# Reading a nanobody interface on a bacterial cupin, one mutation at a time

Some protein surfaces offer a binder an easy greasy pocket. This one does not. The site is built mostly from loops, and it sets prolines and valines right beside amides, acids and bare glycine backbone. A binder has to cover the nonpolar parts without stranding the polar ones, and it has to follow the shape of loops that leave little room for error.

The target is a quercetin dioxygenase-like cupin family protein from bacteria, possibly one domain of a longer chain. Cupins are known for their compact beta-barrel fold. The binder is a nanobody, which meets its target mainly through three loops, CDR1, CDR2 and CDR3. Residue numbers simply count along each chain as shown.

Target sequence: MPDVATALANVPDHEIEQTSWGRLVWMVSGRLGNSTTMTVGRCYIEPGQHNPRHYHPNCDEVLHVLRGTIEHSFDDDSVRMSAGDTISIPQGVFHNARNVGPDTAVFVISFSSADRQVVGED

Starting nanobody: QVQLQESGGGLVQAGGSLRLSCAASGTTSDINMMGWYRQAPGKERELVAGITSRGSTNYADSVKSRFTISRDNAKNTVYLQMNSLKPEDTAVYYCAAVTRGLLGKQYWGQGTQVTVSS

The two are predicted to dock like this:
């Protein structure tokens, strides 16, 4: 059986992707070697910022808000989300999050592929 | 820039098989995902199958168990083995590639016609 210490995704070993609007912190993925089926990360969006609209050609996404308030687009629609809210984003749906609150928005993102792909709108 | 060239399309009777190939050229080191989409007349283009450079695959529900995607990373070529073909599989099949990065760019081939007759 795997040892719990090797199963734990240690913070110093997380992969951080810095962006102009915040950051992505990858905790579980195929690239990290700790899953063959899933990707899990945290997304941080600074006040007044947003990530670009995009879709995932190879996986579904589940997004759960830990802190803050976002306006989340979903194709031609959108929804306001705050801490405790969850959205399921099917493969192929254009989406993004805009932080409409005064503090950094933080949410967990999970994907049904260990090697998620991203296609930008433009 | 990435260029994609499909081959292997054609006319086949229902129950038959075809194997599509797609070779990538250009800046192929940027490619992460390759795959196949299809578009029947009057319908939206839909993903059929995809495979990443690490070998992770995904399939549309309508083709699971009948179609198999595979990839030769050394040749930058993706294959779609299509078995037990049905008339509803008739479509133009497009090769696609997605590049690495925070926002990947998607490239398309010109398409190859697959026609399944009863």
């Amino acid at each position: 059986m795997p040892d719990v210490a090797t199963a734990l995704a240690n913070v110093p070993d997380h992969e951080i992707e810095q962006t102009s609007w915040g950051r992505l912190v990858w905790m579980v993925s195929g690239r990290l070697g700790n899953s063959t089926t899933m990707t899990v990360g945290r997304c941080y969006i600074e006040p007044g910022q947003h990530n670009p609209r995009h879709y995932h050609p190879n996986c579904d996404e589940v997004l759960h808000v830990l802190r803050g308030t976002i306006e989340h687009s979903f194709d031609d629609d959108s929804v306001r989300m705050s801490a405790g809210d969850t959205i399921s984003i099917p493969q192929g749906v254009f989406h993004n999050a805009r932080n409409v609150g005064p503090d950094t928005a933080v949410f967990v993102i999970s994907f049904s592929s260990a090697d998620r792909q991203v296609v930008g709108e433009d | 820039q990435v260029q994609l060239q499909e081959s292997g399309g054609g006319l086949v009777q229902a129950g038959g098989s075809l194997r599509l190939s797609c070779a990538a050229s250009g800046t192929t080191s940027d490619i992460n995902m390759m795959g196949w989409y299809r578009q029947a007349p009057g319908k939206e283009r839909e993903l059929v199958a995809g495979i990443t450079s690490r070998g992770s695959t995904n399939y549309a529900d309508s083709v699971k168990s009948r179609f198999t995607i595979s990839r030769d990373n050394a040749k930058n070529t993706v294959y779609l083995q299509m078995n037990s073909l049905k008339p509803e599989d008739t479509a133009v099949y497009y090769c696609a590639a997605v590049t690495r990065g925070l926002l990947g760019k998607q490239y398309w081939g010109q398409g190859t016609q697959v026609t399944v007759s009863s």

Every structure and every binding outcome described here is computed; nothing has been measured in a laboratory. Each step makes one mutation in the best design so far, called the reference, and compares the two. A mutation that improves the prediction is kept, and the result becomes the new reference.

## The CDR2 edge and the tip of CDR3

True or false: p.Ser56Val, in CDR2, would boost the nanobody's predicted affinity for the cupin.

Result: False; predicted affinity goes down, and by a large margin. The reference stays as it is. In the reference, the nanobody's Ser56 makes only slight contact with the target's Ser113 and Asp115. With valine there, the model no longer settles on a convincing placement of the nanobody, so there are no new contacts to read. Valine's side chain cannot hydrogen bond, which probably suits these polar neighbors poorly, though so light a contact does not fully explain so large a drop.

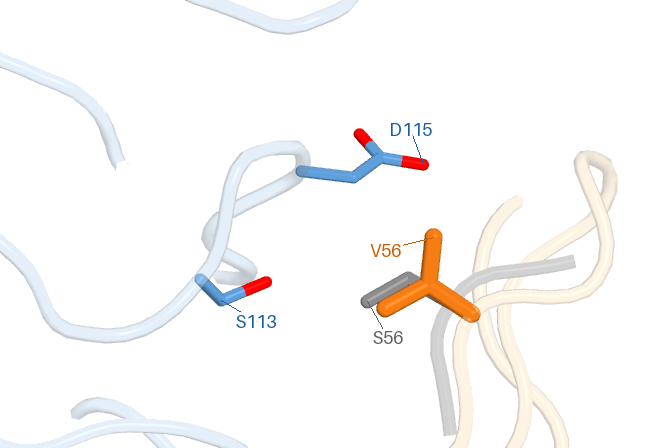
Close-up of p.Ser56Val laid onto the earlier design's pose, with the old side chain in gray, the new one in orange, and the target's Ser113 and Asp115 in blue. Only one of the repeated predictions is pictured each time, with dashes for its possible hydrogen bonds; the text goes by what most predictions agree on, which may be fewer bonds.

Summarise the predicted binding consequence of p.Leu102Ser, in CDR3.

Result: Reduced binding, a plain loss, so the reference is unchanged. The nanobody's Leu102 packs against the target's Glu17 and Thr19. Serine keeps only a faint contact with Glu17 and another with Val118. The likely reason is size and polarity: serine is smaller and has far less nonpolar surface to bury.

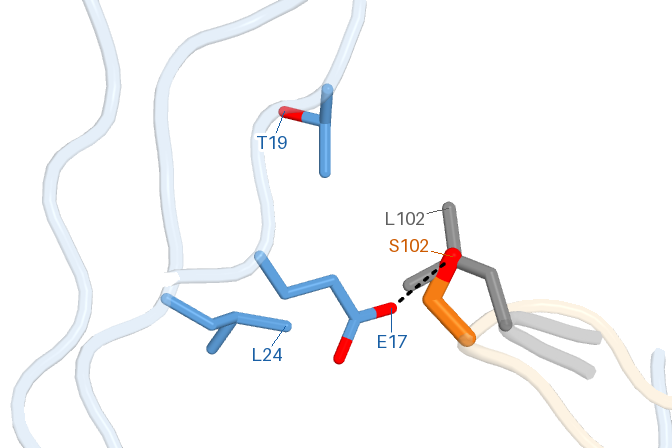
Close-up of p.Leu102Ser with the target's Glu17, Thr19 and Leu24.

How would p.Asn58Ile, in CDR2, change the nanobody's predicted engagement with the cupin?

Result: It strengthens engagement, a plain gain, and the isoleucine version becomes the reference. Both chains happen to have an Asn58, and here they touch. The nanobody's asparagine packs against the target's asparagine, and the isoleucine that replaces it packs against the same residue. Elsewhere, the nanobody's Leu103 loses its packing on the target's Gly120. The listed contacts therefore do not show where the gain comes from. One possibility is that isoleucine, having no polar group, costs less to bury than an asparagine that forms no hydrogen bond here.

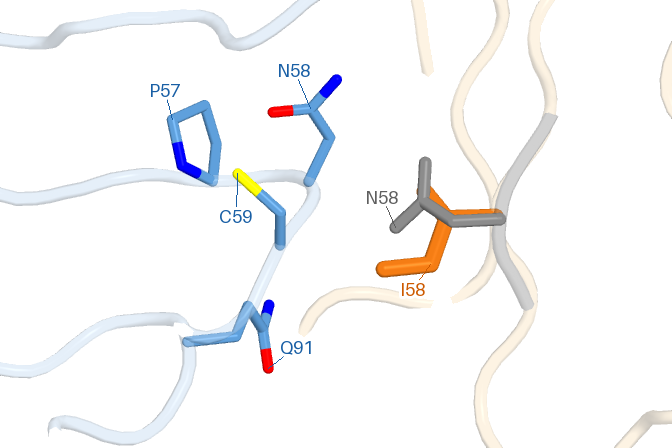
Close-up of p.Asn58Ile with the target's Pro57, Asn58, Cys59 and Gln91.

## The CDR3 glycine and the CDR2 arginine

Before I put p.Gly104Gln on the order sheet, tell me: is it predicted to hurt binding to the cupin?

Result: Yes, predicted binding suffers, and heavily. The reference keeps its glycine. Gly104 sits in CDR3, where its backbone hydrogen bonds with the backbone of the target's Val118 and Gly120. With glutamine, the model gives no trustworthy placement of the complex. Glycine has no side chain, so the simplest inference is that glutamine's bulk does not fit where the two backbones run this close.

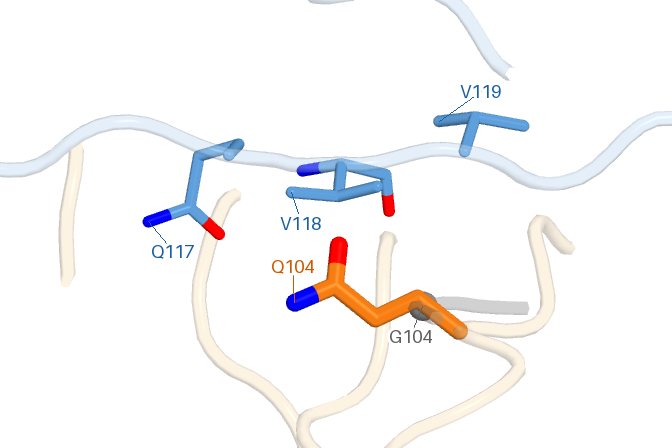
Close-up of p.Gly104Gln laid onto the earlier design's pose, with the target's Gln117, Val118 and Val119.

Is p.Gly104Arg, at the same CDR3 position, expected to be affinity-enhancing or affinity-reducing?

Result: Expected to be reducing, again by a large margin, and the reference stands. The starting point is the same backbone pairing with the target's Val118 and Gly120, and once more no dependable pose comes back. Arginine is longer than glutamine and carries a positive charge, but the charge need not be the cause. Simple bulk would account for both results.

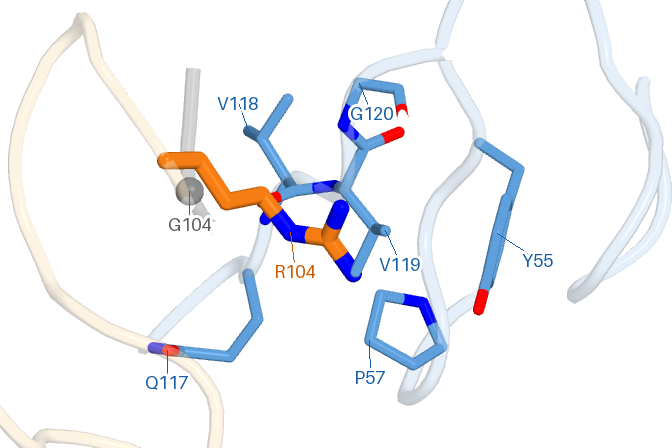
Close-up of p.Gly104Arg laid onto the earlier design's pose, with the target's Tyr55, Pro57, Gln117, Val118, Val119 and Gly120.

Is the p.Arg54Met variant, changed in CDR2, predicted to be a poorer binder of the cupin than the reference?

Result: No, it is predicted to be an equivalent binder. With no clear gain, it is not carried forward, and Arg54 stays. The arginine side chain hydrogen bonds to the backbone of the target's Gly30 and packs on Gly30 and Asp115. Methionine gives up the hydrogen bond but packs on the same two residues. The nanobody's Leu102 also loses its packing on the target's Thr19. Methionine is long and nonpolar, so its packing may make up for the missing hydrogen bond.

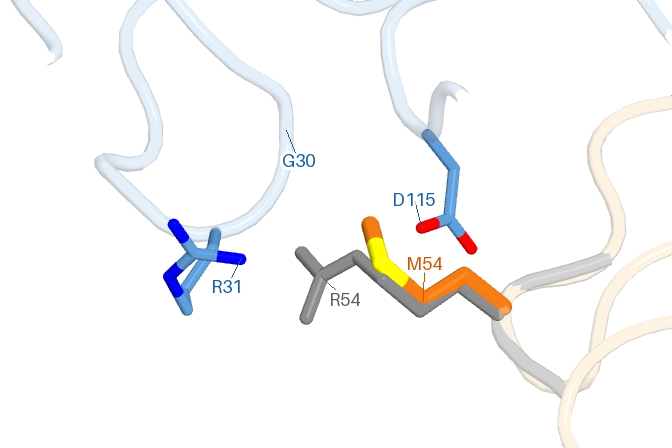
Close-up of p.Arg54Met with the target's Gly30, Arg31 and Asp115.

## CDR1 and the base of CDR3

True or false: p.Asn32Tyr, in CDR1, would boost the nanobody's predicted affinity for the cupin.

Result: False; predicted affinity drops sharply, and the reference keeps Asn32. That asparagine packs against the target's Gln117. With tyrosine, the model loses confidence in how the two proteins fit together. Tyrosine is much larger than asparagine, and its aromatic ring probably needs more room than this spot allows.

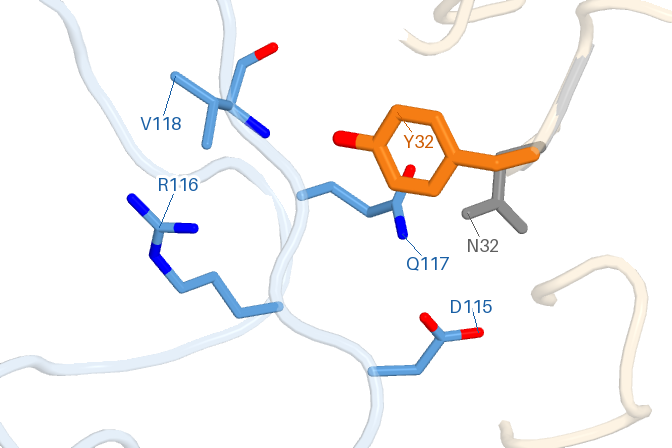
Close-up of p.Asn32Tyr laid onto the earlier design's pose, with the target's Asp115, Arg116, Gln117 and Val118.

Summarise the predicted binding consequence of p.Met33Ile, in CDR1.

Result: Strongly reduced binding, and the reference is unchanged. Met33 packs against the target's Pro57, Asn58 and Gln117, touching two separate loops at once. The isoleucine version yields no pose that can be relied on. Both side chains are nonpolar, so greasiness alone does not seem to be enough. Methionine's longer, unbranched shape may be what lets it serve this spot.

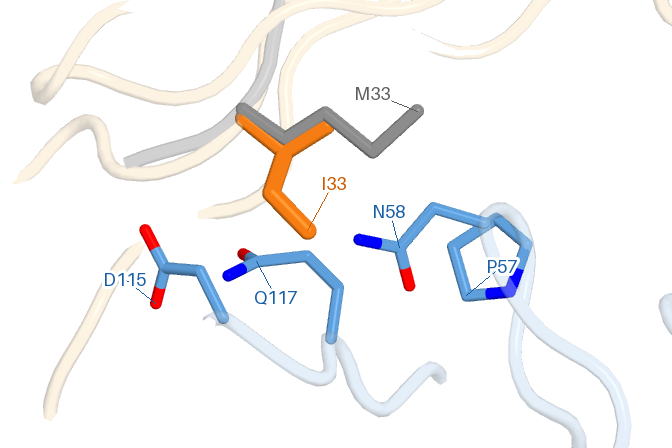
Close-up of p.Met33Ile laid onto the earlier design's pose, with the target's Pro57, Asn58, Asp115 and Gln117.

How would p.Met33Asn, at the same CDR1 position, change the nanobody's predicted engagement with the cupin?

Result: It weakens engagement, and the loss is large. Met33 stays in the reference. The contacts at stake are again those with the target's Pro57, Asn58 and Gln117, and again the model cannot place the variant with confidence. Asparagine is both shorter and polar, so it likely offers too little nonpolar surface to replace methionine, even with polar residues nearby.

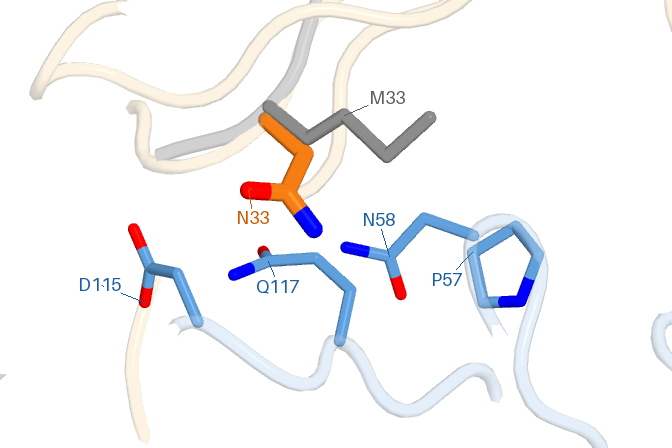
Close-up of p.Met33Asn laid onto the earlier design's pose, with the target's Pro57, Asn58, Asp115 and Gln117.

Before I put p.Val98Phe on the order sheet, tell me: is it predicted to hurt binding to the cupin?

Result: Yes, predicted binding suffers badly, so the reference keeps its valine. Val98 lies at the start of CDR3 and packs against the target's Val119, one small nonpolar side chain against another. Phenylalanine is nonpolar too, yet the predicted complex loses its definition. The natural suspect is size, since an aromatic ring takes up far more space than valine.

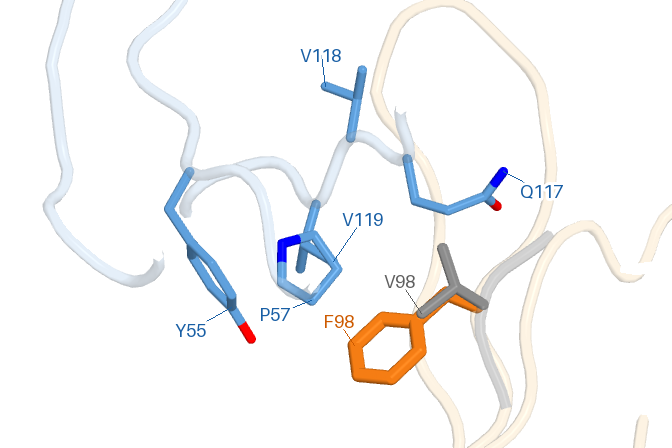
Close-up of p.Val98Phe laid onto the earlier design's pose, with the target's Tyr55, Pro57, Gln117, Val118 and Val119.

Is p.Met33Glu, back in CDR1, expected to be affinity-enhancing or affinity-reducing?

Result: Expected to be reducing, by a large margin, and the reference does not move. Methionine's packing on the target's Pro57, Asn58 and Gln117 is replaced by nothing the model can describe with confidence. Glutamate is about as long as methionine but negatively charged, and a charge is costly to bury in a packed contact. That probably matters more here than length.

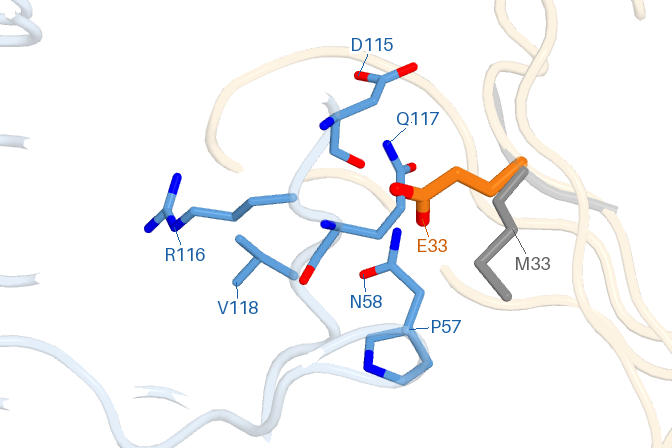
Close-up of p.Met33Glu laid onto the earlier design's pose, with the target's Pro57, Asn58, Asp115, Arg116, Gln117 and Val118.

## Along CDR3

Is the p.Gln106Met variant, changed near the end of CDR3, predicted to be a poorer binder of the cupin than the reference?

Result: No, it is predicted to be a better binder, by a plain margin, and it becomes the new reference. Gln106 hydrogen bonds to the target's Tyr55 and packs on Val119. Methionine loses the hydrogen bond and keeps the packing. A nonpolar side chain is a natural partner for valine, and that match may be worth more here than the hydrogen bond.

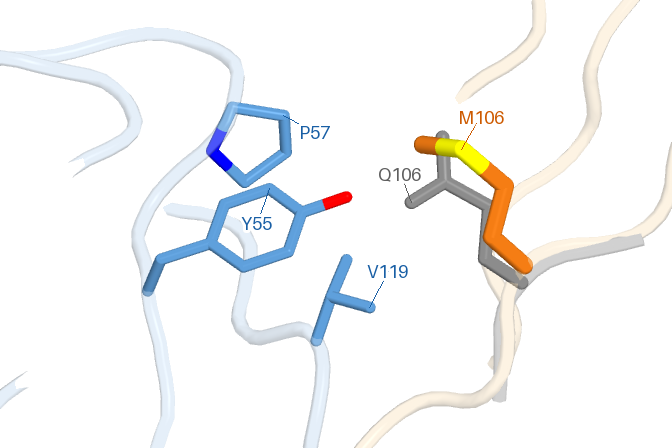
Close-up of p.Gln106Met with the target's Tyr55, Pro57 and Val119.

True or false: p.Gly104Tyr, in the middle of CDR3, would boost the nanobody's predicted affinity for the cupin.

Result: False; predicted affinity falls a long way, and the reference keeps Gly104. Tyrosine is large and aromatic, unlike glutamine or arginine, but the outcome is the same: the backbone pairing with the target's Val118 and Gly120 gives way to an unreliable pose. What the three replacements share is a sizeable side chain where glycine has none, which supports the idea that space is the problem.

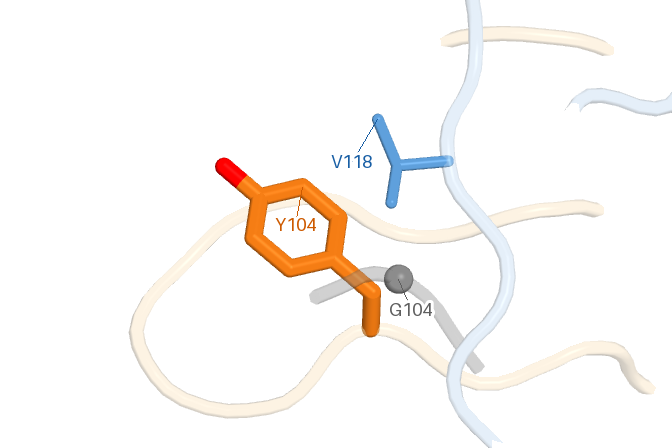
Close-up of p.Gly104Tyr laid onto the earlier design's pose, with the target's Val118.

Summarise the predicted binding consequence of p.Leu103Ile, one residue earlier in CDR3.

Result: Enhanced binding, a plain gain, and isoleucine enters the reference. Leu103 packs against the target's Pro52 and His54, and Ile103 packs against the same pair. The two side chains have the same atoms and are equally nonpolar; they differ only in where they branch. A slightly better fit is plausible, but the contacts themselves do not explain the improvement.

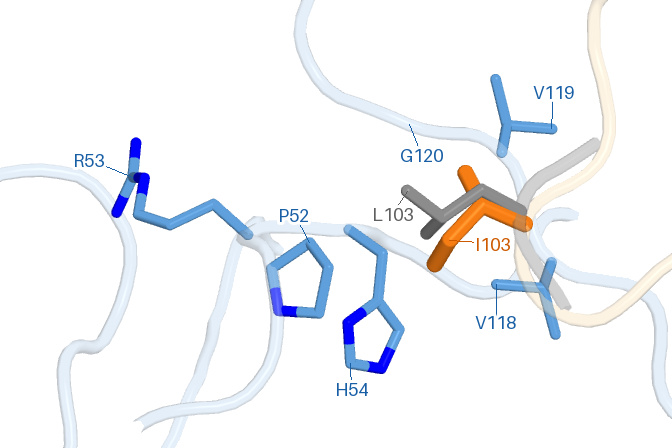
Close-up of p.Leu103Ile with the target's Pro52, Arg53, His54, Val118, Val119 and Gly120.

## Around the target's Gln117

How would p.Asn32Gln, in CDR1, change the nanobody's predicted engagement with the cupin?

Result: It weakens engagement, a plain loss, and Asn32 remains in the reference. Asparagine packs on the target's Gln117, while glutamine only grazes it. Glutamine carries the same amide group on a slightly longer chain, so the chemistry is nearly identical and the extra length is the likelier fault. That agrees with the result for the much bulkier tyrosine.

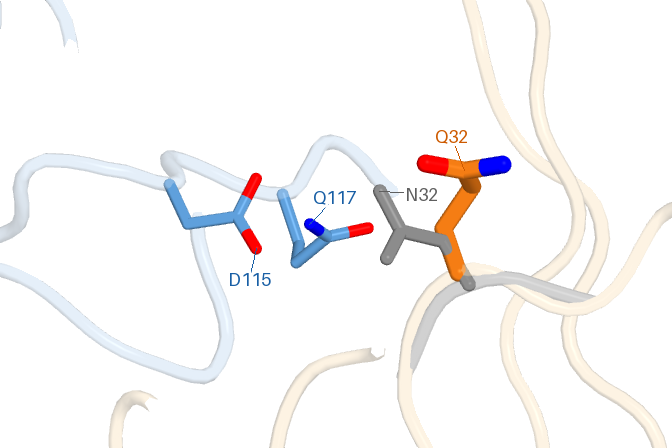
Close-up of p.Asn32Gln with the target's Asp115 and Gln117.

Before I put p.Val98Ala on the order sheet, tell me: is it predicted to hurt binding to the cupin?

Result: Yes, predicted binding suffers, by a plain margin, and the reference keeps Val98. Valine packs on the target's Val119; alanine packs on Gln117 instead. The neighborhood changes as well. The backbone of the nanobody's Thr99 gains a hydrogen bond to Gln117, but Asn32 and Thr52 both lose their packing on that residue. Alanine is smaller than valine and probably fills the space against Val119 too poorly to hold this arrangement.

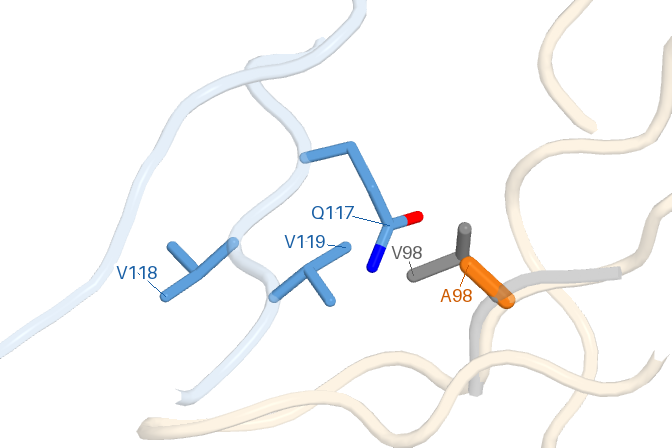
Close-up of p.Val98Ala with the target's Gln117, Val118 and Val119.

Is p.Val98Pro, at the same CDR3 position, expected to be affinity-enhancing or affinity-reducing?

Result: Expected to be reducing, and strongly so. The reference is unchanged. Valine's packing on the target's Val119 is lost along with any confident picture of the complex. Proline is nonpolar and not far from valine in size, so the likelier trouble is its ring, which stiffens the backbone and may keep CDR3 from taking the shape it needs.

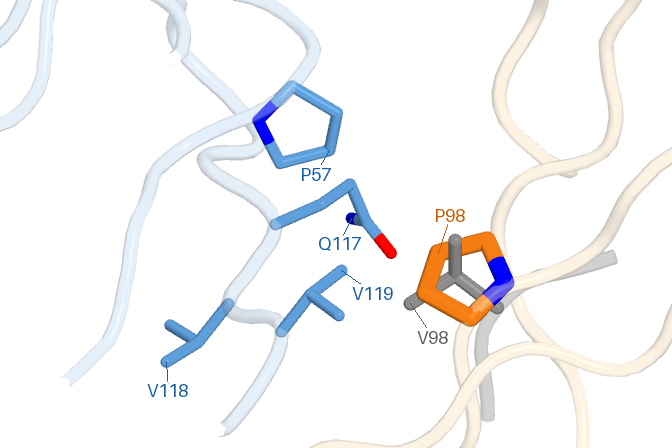
Close-up of p.Val98Pro laid onto the earlier design's pose, with the target's Pro57, Gln117, Val118 and Val119.

Is the p.Met33Tyr variant, changed in CDR1, predicted to be a poorer binder of the cupin than the reference?

Result: Yes, a poorer binder by a plain margin, so Met33 stays. In the current reference, Met33 packs on the target's Pro57, Asn58 and Gln117, and its backbone hydrogen bonds to Gln117. Tyrosine still packs on all three residues, but the backbone hydrogen bond is gone. The bulkier aromatic side chain may shift CDR1 just enough to break it.

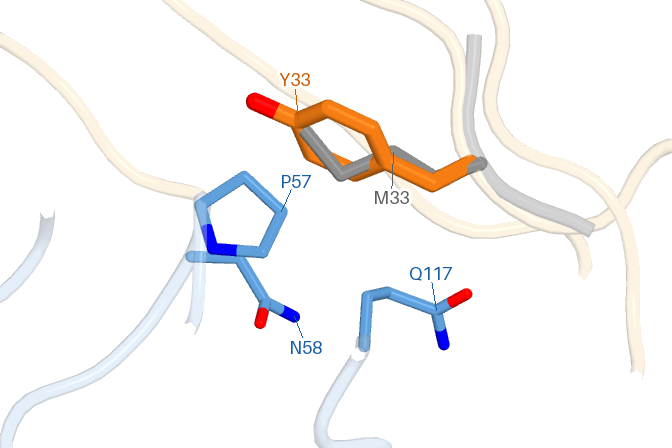
Close-up of p.Met33Tyr with the target's Pro57, Asn58 and Gln117.

## The finished interface

The best design overall carries p.Asn58Ile/p.Gln106Met/p.Leu103Ile, and its predicted binding is far better than that of the starting nanobody. Each mutation gave a predicted gain when it was added to the reference of its moment.

Final nanobody: QVQLQESGGGLVQAGGSLRLSCAASGTTSDINMMGWYRQAPGKERELVAGITSRGSTIYADSVKSRFTISRDNAKNTVYLQMNSLKPEDTAVYYCAAVTRGLIGKMYWGQGTQVTVSS

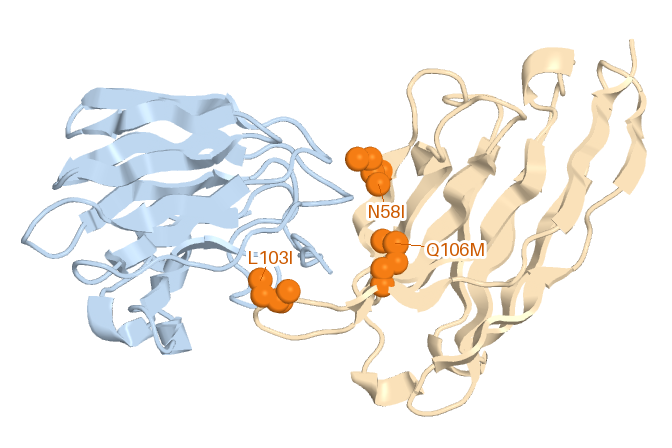
The whole final complex, with the target in pale blue, the nanobody in pale orange, and the side chains that differ from the start shown as orange spheres.

## What this target wants from a binder

The predictions favor a binder that lays CDR3 along the target's Val118 to Gly120 stretch and uses CDR1 and CDR2 to hold the surrounding loops.

In CDR3, position 104 should remain glycine: glutamine, arginine and tyrosine all fail there in the model. Position 98 favors valine, since alanine, phenylalanine and proline all do worse, which points to a modest nonpolar side chain on a flexible backbone. Position 106 favors nonpolar methionine against Val119, even at the price of a hydrogen bond to Tyr55. Position 103 favors isoleucine over leucine beside Pro52 and His54, for reasons the contacts leave open. Position 102 favors leucine over the small, polar serine.

In CDR1, position 33 favors methionine. Isoleucine, asparagine, glutamate and tyrosine all lose, so neither a nonpolar character nor the right contacts are enough alone. Position 32 favors the compact asparagine near Gln117, and longer or bulkier side chains are best avoided.

In CDR2, position 58 favors isoleucine against the target's Asn58. Position 54 tolerates arginine or methionine about equally. Position 56 favors serine over valine, and in the final model that serine hydrogen bonds to the target's Ser113. Thr52, which was never varied, hydrogen bonds to Asp115 in the same model, so it seems sensible to keep.

The broader lesson is to add nonpolar surface where the target is nonpolar and there is room for it, and to be wary of bulk wherever the two chains already run close together.